Our target is an HPr-rel-A system PqqD family protein from Alphaproteobacteria, or possibly one domain of it. The site we are looking at spans exposed strands, their neighbouring loops and an adjoining helical surface.

Here is the target: MPDPAYRAAPPGALRVEPLGEVTAIFDRRSVQTHLVVSPMPEILEAMGTGDCDAATLAARLAARFDLDGAADVGAILNERLGELAAMGLVERA

And here is the starting binder, a nanobody: QVQLQESGGGLVQAGGSLRLSCAAAGRTSSIPVMGWFRQAPGKEREFVGTMILAKEKTYYADSVKGRFIISRDNAKNTVYLQMNSLKPEDTAVYYCAASVERYSGMIPFDYWGQGTQVTVSS

A model of the two together, with the target as the first chain:
């Protein structure tokens, strides 16, 4: 079964303010604010401007970060992408 | 549902202090996070600071760090924003906000007060 694809919010839609171990994200479209922790900001940054699935995202994150060695990185990313989509921070392609 | 009521706004000279209060009512037994935001005329609403209530852990925007302090009253569903060393650029409507839901690593601010005006004169 192919993994679902997702698309990040358009450029300029989100205002991201790091606060240390948490990050505040203001969505200009909905006027909502979310307080998030890792790995949510890292996922959003790594998605880029096109459609992205969990496998592509895992490869991009592995190139830039020490992953914790969990065997389930793809599954974890699919779950996090779903949560971001439920909050409107990404779109399901 | 949750209702939020801000109070304590007013006019103050630069260098002065004000304390804002935000009282929560309604289904308040499980509010995990409360926060403060502000909106100056002609600008987007901006984050000021937040408290994770269980641990009383606080986080602040850089523009207010060291000058503003969030605290809570353990006996009440109330958080405070102590604003010290106020500057004219702190002039804004200040909003209290709360979340009642927690996703894995994500906390949306879904409930908002009506706002209270703070004006800092030079």
């Amino acid at each position: 079964m192919p993994d679902p694809a997702y698309r990040a919010a358009p450029p300029g839609a989100l205002r991201v303010e790091p606060l240390g171990e948490v990050t505040a994200i203001f969505d200009r479209r909905s006027v909502q604010t979310h307080l998030v922790v890792s790995p949510m900001p890292e996922i959003l940054e790594a998605m880029g401007t096109g459609d992205c699935d969990a496998a592509t995202l895992a490869a991009r994150l592995a190139a830039r970060f020490d992953l914790d060695g969990a065997a389930d990185v793809g599954a974890i990313l699919n779950e996090r992408l779903g949560e971001l989509a439920a909050m409107g921070l990404v779109e399901r392609a | 549902q949750v209702q939020l009521q801000e109070s304590g706004g007013g006019l103050v000279q630069a260098g002065g202090s004000l304390r804002l209060s935000c009282a929560a009512a309604g289904r308040t037994s499980s509010i995990p996070v409360m926060g403060w935001f502000r909106q100056a005329p002609g600008k987007e609403r901006e984050f000021v600071g937040t408290m994770i209530l269980a641990k009383e852990k606080t986080y602040y925007a850089d523009s207010v760090k060291g000058r503003f302090i969030i605290s809570r009253d353990n006996a009440k569903n109330t958080v405070y924003l102590q604003m010290n060393s106020l500057k004219p650029e702190d002039t804004a409507v200040y909003y209290c906000a709360a979340s009642v839901e927690r996703y894995s690593g994500m906390i949306p601010f879904d409930y908002w007060g009506q706002g209270t005006q703070v004006t800092v004169s030079s």

Numbering is sequential along each chain, with no antibody scheme. Every structure and outcome here is computed, and none has experimental backing.

At the outset, the binder's CDR3 runs alongside a target strand, with backbone hydrogen bonds from Gly105, Ile107 and Phe109 to the target's Val37, Leu35 and Thr33, respectively. In CDR2, the binder's Tyr59 reaches a target loop, while framework Glu44 forms a salt bridge with the target's Arg28. All mutations are in the binder, and each trial builds on the running best and is compared with it.

We begin with p.Arg102Tyr + p.Met106Phe + p.Pro108Ser, following which the complex shows improved predicted binding. Phe106 lies against the target's Val36, Glu83 and Met87, giving up methionine's contacts with Met40 and Leu84. Ser108 trades proline's contact with Met87 for a hydrogen bond to the target's His34, while position 102 makes no lasting contact before or after. We cannot divide the credit, and all three mutations go forward.

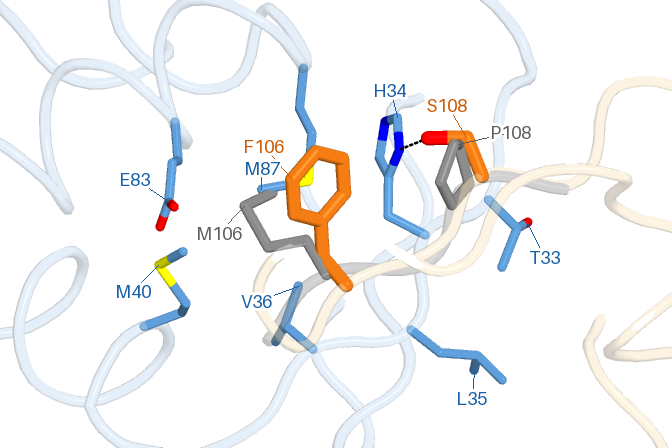
Here are p.Met106Phe + p.Pro108Ser near the target's His34, Val36 and Met87, with old side chains gray, new ones orange and target residues blue. Throughout, dashed lines are the polar contacts of just the one model drawn; a bond that most other predictions lack is treated as absent in the text.

Given p.Tyr59Arg + p.Gly105Asn + p.Phe109Leu, the variant is expected to fall far short of the running best. Tyr59 normally touches the target's Leu19 and Val22 and hydrogen-bonds to Glu21, while Phe109 covers Thr33 and Leu35. Losing both rings may be costly, but the variant has no reliable placement for us to inspect.

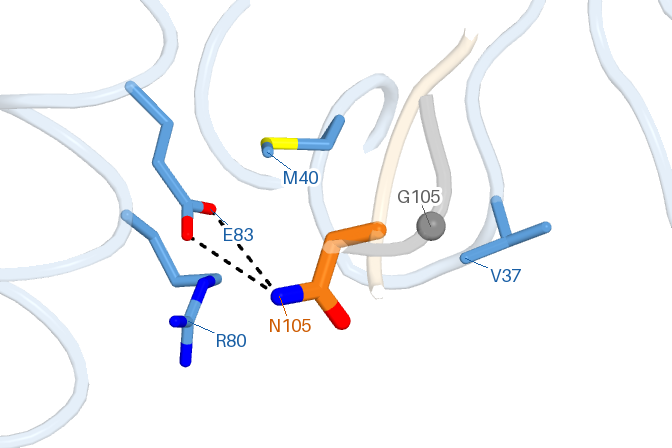
We see p.Gly105Asn beside the target's Val37, Met40, Arg80 and Glu83.

Scoring p.Ser104His + p.Phe109Thr suggests much poorer binding, and the complex is uncertain. Ser104 only grazes the target's Glu83, so my suspicion falls on Thr109, which offers far less nonpolar surface than the ring it replaces.

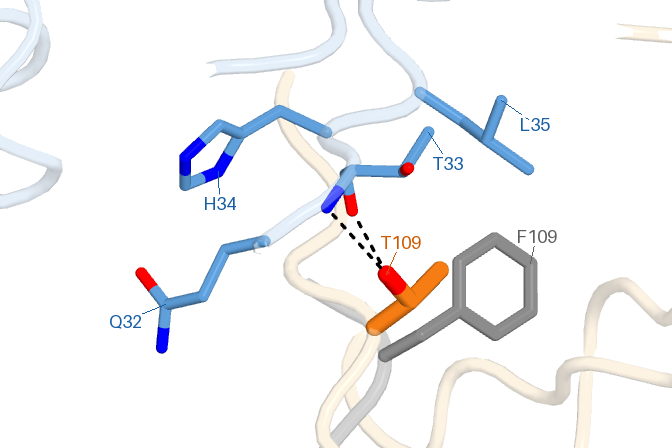
This is p.Phe109Thr beside the target's strand from Gln32 to Leu35.

For binding, p.Phe106Ser + p.Ser108Tyr is predicted to be very harmful. No dependable arrangement emerges. Serine probably cannot cover the target's Val36 and Met87 as phenylalanine does, and tyrosine may crowd His34.

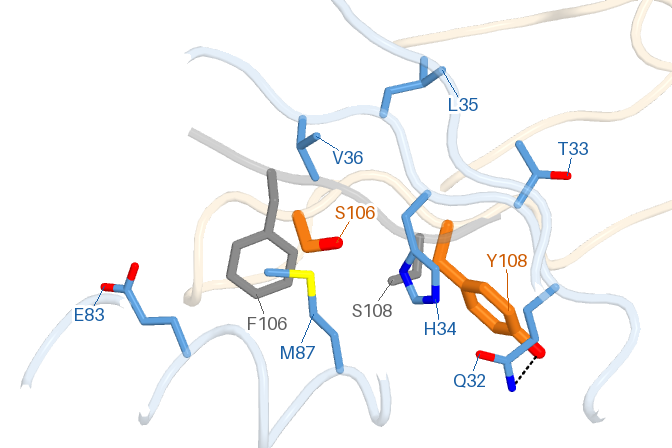
The pair p.Phe106Ser + p.Ser108Tyr appears with the target's His34, Val36 and Met87.

Following p.Phe106Ile alone, modelled binding is impaired. Isoleucine keeps the ring's partners on the target and even adds Met40, so the contacts do not explain the loss. Perhaps a branched side chain fits this surface less snugly than a flat one.

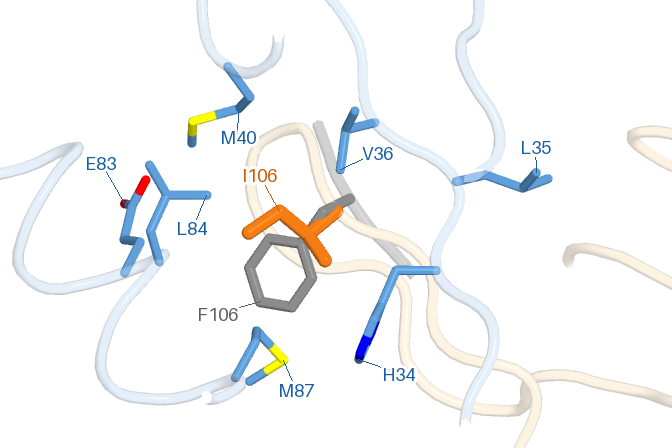
Here p.Phe106Ile sits among the target's Val36, Met40, Glu83 and Met87.

Given p.Tyr59His + p.Phe109Tyr, we expect the variant to trail the running best by a wide margin. Both positions stay aromatic, yet the binder cannot be placed with confidence. Histidine may be too short for the target's Glu21, or the new hydroxyl may be unwelcome near Leu35.

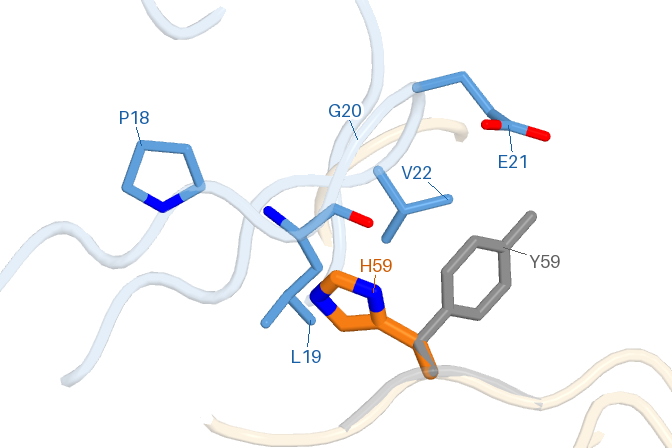
Laid onto the earlier design's pose, p.Tyr59His appears by the target's Leu19, Glu21 and Val22.

Scoring p.Phe106Met + p.Ser108Arg suggests roughly unchanged binding. Methionine keeps the ring's contacts and regains the target's Met40. Arginine gives up the hydrogen bond to His34 but rests against that residue and Gln32. Gains and losses may cancel, and the running best stays.

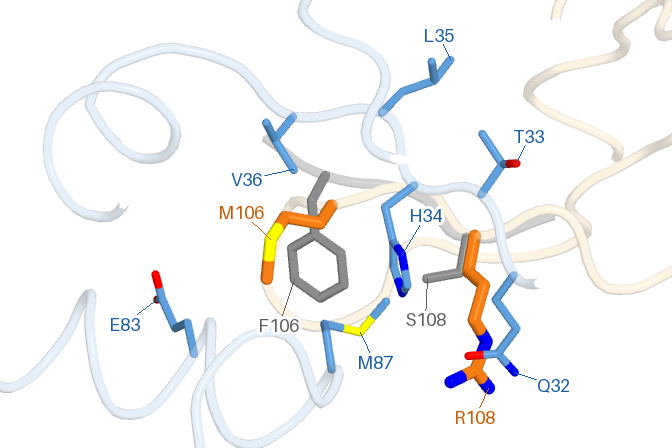
We see p.Phe106Met + p.Ser108Arg with the target's Gln32, His34, Val36 and Met87.

The prediction for p.Ser104Gly + p.Asp110Tyr is that it does great harm, leaving the binder's position unresolved. The original residues merely brush the target's Glu83 and Gln32, respectively, so lost contacts explain little. They may instead help shape CDR3.

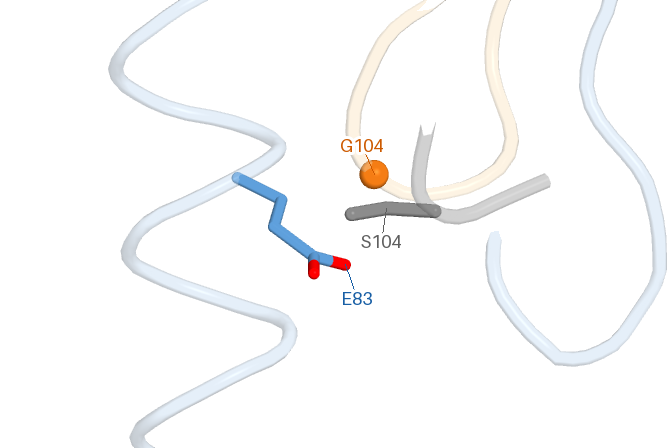
This view shows p.Ser104Gly near the target's Glu83.

Following p.Gly105Phe + p.Phe106Val + p.Ile107Met, computed binding is about the same. Phe105 keeps the backbone bond to the target's Val37 and spreads over Val37 through Met40, plus Arg80. Val106 trades the target's Glu83 for Met40, and Met107 holds Leu35 much as isoleucine does. The set is not adopted.

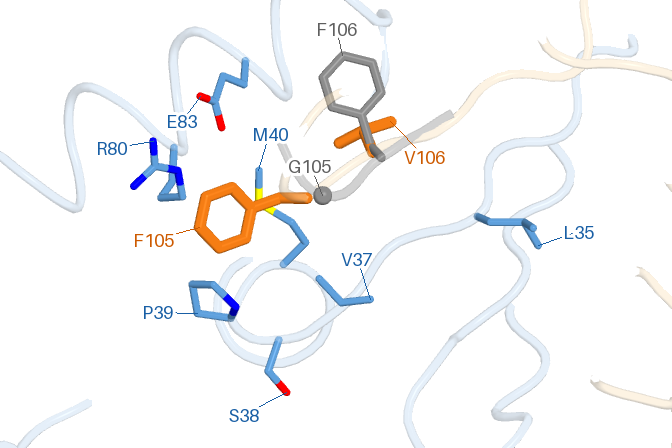
Here are p.Gly105Phe + p.Phe106Val beside the target's Val37 through Met40, Arg80 and Glu83.

Given p.Phe106Val by itself, the variant is expected to fall well below the running best, with no trustworthy pose. Valine is presumably too small to replace the ring against the target's Val36 and Met87. That implies its companions in the previous trial compensate, plausibly through the new surface of Phe105.

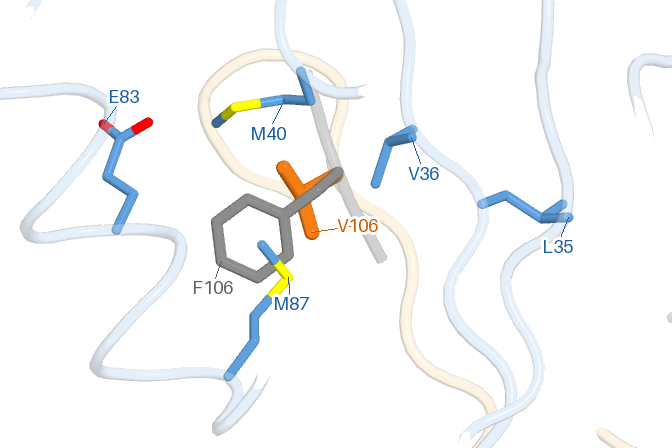
We see p.Phe106Val with the target's Val36, Met40, Glu83 and Met87.

Scoring p.Tyr59Arg + p.Ser108Asp + p.Phe109Asp suggests far weaker binding, and the docking is again unclear. Charges replace both aromatic residues and the serine facing the target's His34. Burying aspartate beside the target's Leu35 would probably be expensive, though this trial cannot single it out.

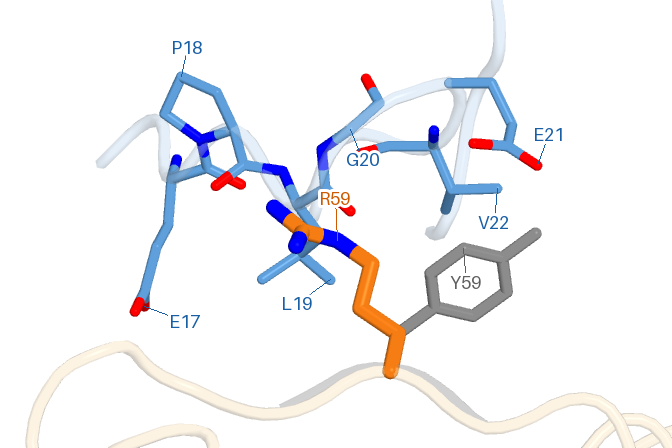
With the variant laid onto the earlier pose, p.Tyr59Arg appears beside the target's Glu17 through Val22.

For binding, p.Ser108Thr is predicted to be beneficial. Threonine preserves the hydrogen bond to the target's His34 and now also nestles against His34 and Gln32. Its extra methyl group seems to add packing without sacrificing the hydroxyl. This becomes the running best.

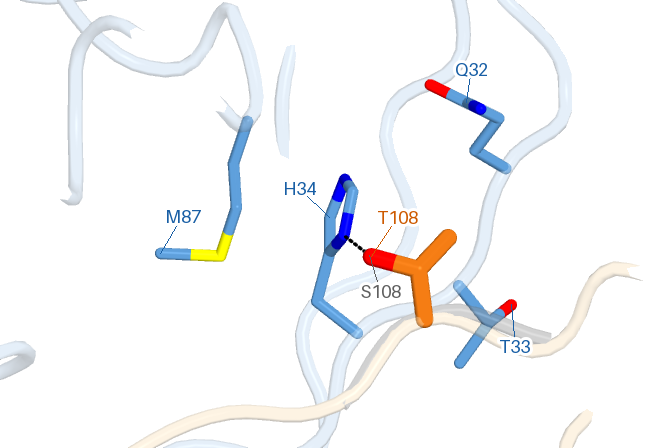
This is p.Ser108Thr next to the target's Gln32 and His34.

Following p.Tyr59Val + p.Ile107Phe, predicted binding is severely impaired, and no convincing complex forms. Valine has no hydroxyl to offer the target's Glu21, while a ring at 107 might disturb the backbone pairing with Leu35.

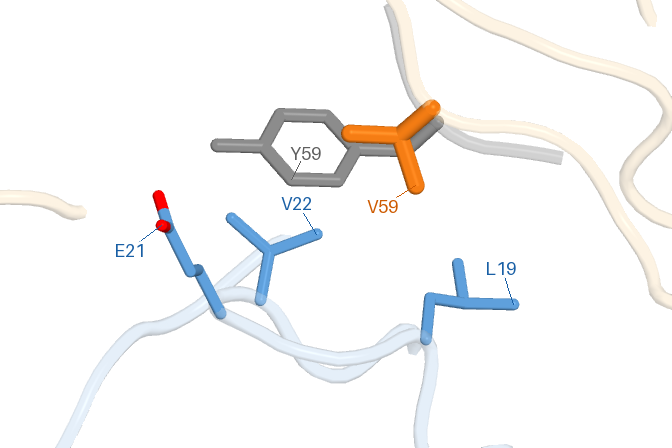
Here p.Tyr59Val faces the target's Leu19, Glu21 and Val22.

Given p.Gly105Asn + p.Thr108Phe, we expect binding far below the running best, with the pose in doubt. Phenylalanine cannot supply threonine's hydrogen bond to the target's His34. Asparagine may also fit poorly by Val37, although size alone is an unlikely reason, since Phe105 is accommodated in another combination.

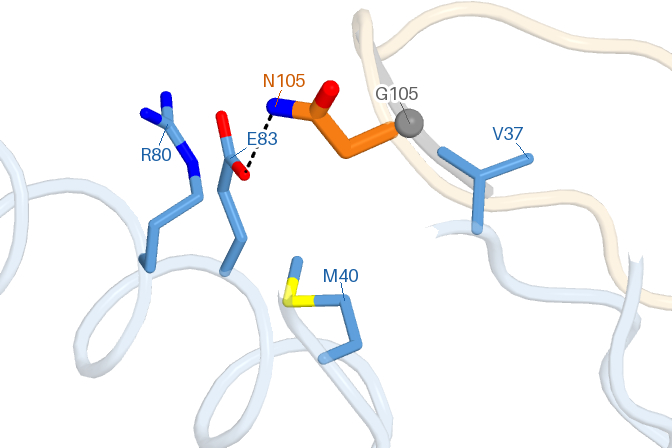
We see p.Gly105Asn near the target's Val37, Met40, Arg80 and Glu83.

Scoring p.Phe106Val + p.Thr108Arg suggests much worse binding. Val106 touches the target's His34, Val36, Met40 and Met87 but loses Glu83. Arg108 stays against Gln32 and His34 without the hydrogen bond, and the binder's Ile107 loses its packing with the target's Leu35. Valine's result on its own makes it a likely contributor.

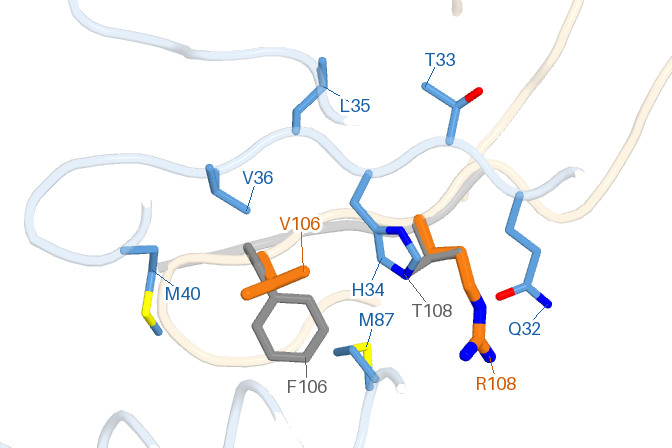
The pair p.Phe106Val + p.Thr108Arg appears with the target's Gln32, His34, Val36 and Met87.

For binding, p.Tyr59Pro + p.Ser104Arg + p.Ile107Arg is modelled as highly damaging, and the interface cannot be read reliably. Proline removes the ring and hydroxyl that meet the target's loop. The arginines bring positive charge near the target's Arg80 and nonpolar Leu35, and either could be unfavorable.

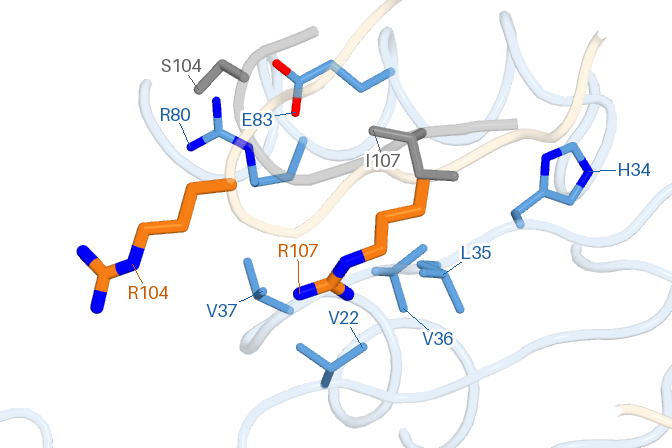
Laid onto the earlier pose, p.Ile107Arg + p.Ser104Arg appear with the target's Leu35, Arg80 and Glu83.

Following p.Val33Ala + p.Ser99Gly, the complex shows greatly improved predicted binding. Binder position 33, in CDR1, only skims the target's Leu35 before and after, and position 99, in CDR3, has no persistent contact. The changes appear elsewhere. The binder's Tyr102 and Tyr103 now reach the target's Met87, and Tyr103 also meets Glu83. Phe106 leaves Glu83 and lies among His34, Val36, Met40, Leu84, Met87 and Leu89, while Ile107 loses its packing with Leu35. I infer that smaller residues let CDR3 settle differently, though we cannot say which matters more. Both go forward.

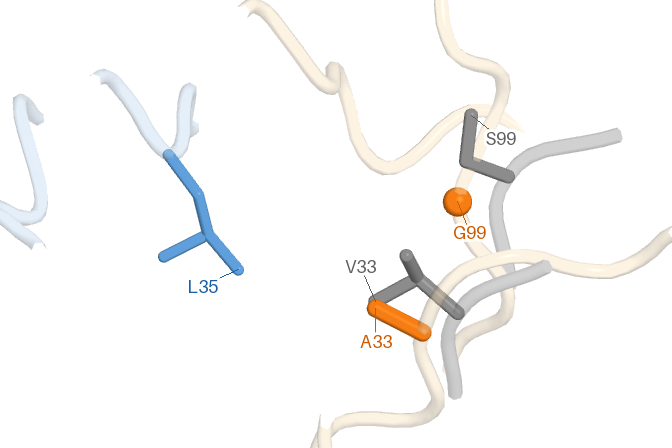
Here are p.Val33Ala + p.Ser99Gly with the target's Leu35.

Given p.Thr108Asp, the variant is expected to fall short of the running best. Aspartate still touches and hydrogen-bonds to the target's His34, but exchanges Gln32 for Met87. The hydrogen bond seems insufficient by itself, perhaps because partly burying a charge has a cost.

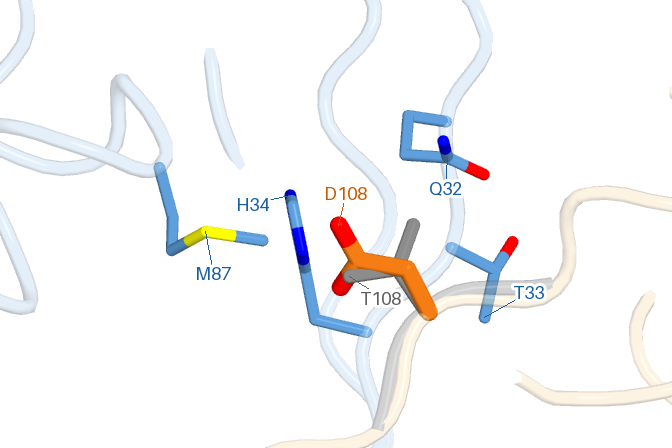
This is p.Thr108Asp among the target's Gln32, His34 and Met87.

Scoring p.Tyr59Ser + p.Phe106Tyr suggests far poorer binding. Ser59 retains the target's Leu19 but loses Val22 and the bond to Glu21. Tyr106 loses His34, Leu84 and Leu89, possibly because its hydroxyl suits that largely nonpolar pocket badly. The binder's Gly105 also loses its backbone bond, and Tyr102 leaves the target's Met87. Either mutation could contribute.

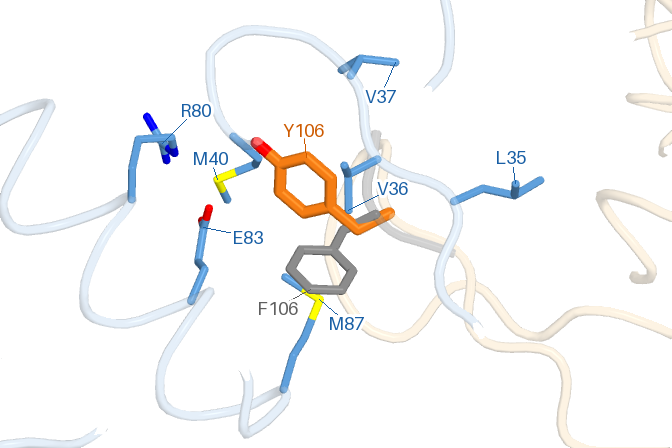
We see p.Phe106Tyr near the target's Val36, Met40, Glu83 and Met87.

The best design overall therefore carries p.Val33Ala + p.Ser99Gly + p.Arg102Tyr + p.Met106Phe + p.Pro108Thr. It has a confidently modelled interface and is predicted to bind far better than the start.

Its sequence is: QVQLQESGGGLVQAGGSLRLSCAAAGRTSSIPAMGWFRQAPGKEREFVGTMILAKEKTYYADSVKGRFIISRDNAKNTVYLQMNSLKPEDTAVYYCAAGVEYYSGFITFDYWGQGTQVTVSS

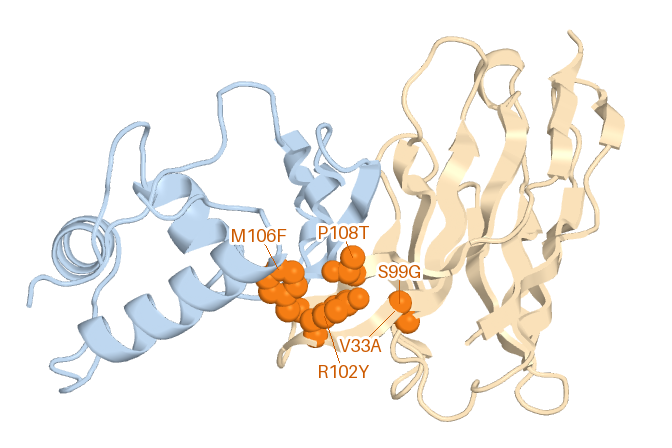
The whole final complex shows the target in pale blue and the binder in pale orange, with side chains that differ from the start as orange spheres.

So what does this target want? The predictions favor a CDR3 that pairs its backbone with the target's Thr33, Leu35 and Val37 through binder positions 109, 107 and 105. They favor phenylalanine at 106 for the pocket around the target's Val36 and Met87, with methionine a possible alternative, and small, neutral threonine at 108 for Gln32 and His34. Small residues at binder positions 33 and 99 are favored as a pair, apparently helping Tyr102 and Tyr103 reach the target's helix.

The predictions also support keeping the binder's Tyr59 against the target's Leu19, Glu21 and Val22, and its Phe109 against Thr33 and Leu35, although neither is ever changed alone. The framework salt bridge to the target's Arg28 persists but goes untested. What the predictions argue against is a smaller, branched residue at 106 without compensation, aspartate at 108, and combinations that replace Tyr59 or Phe109, even with another ring.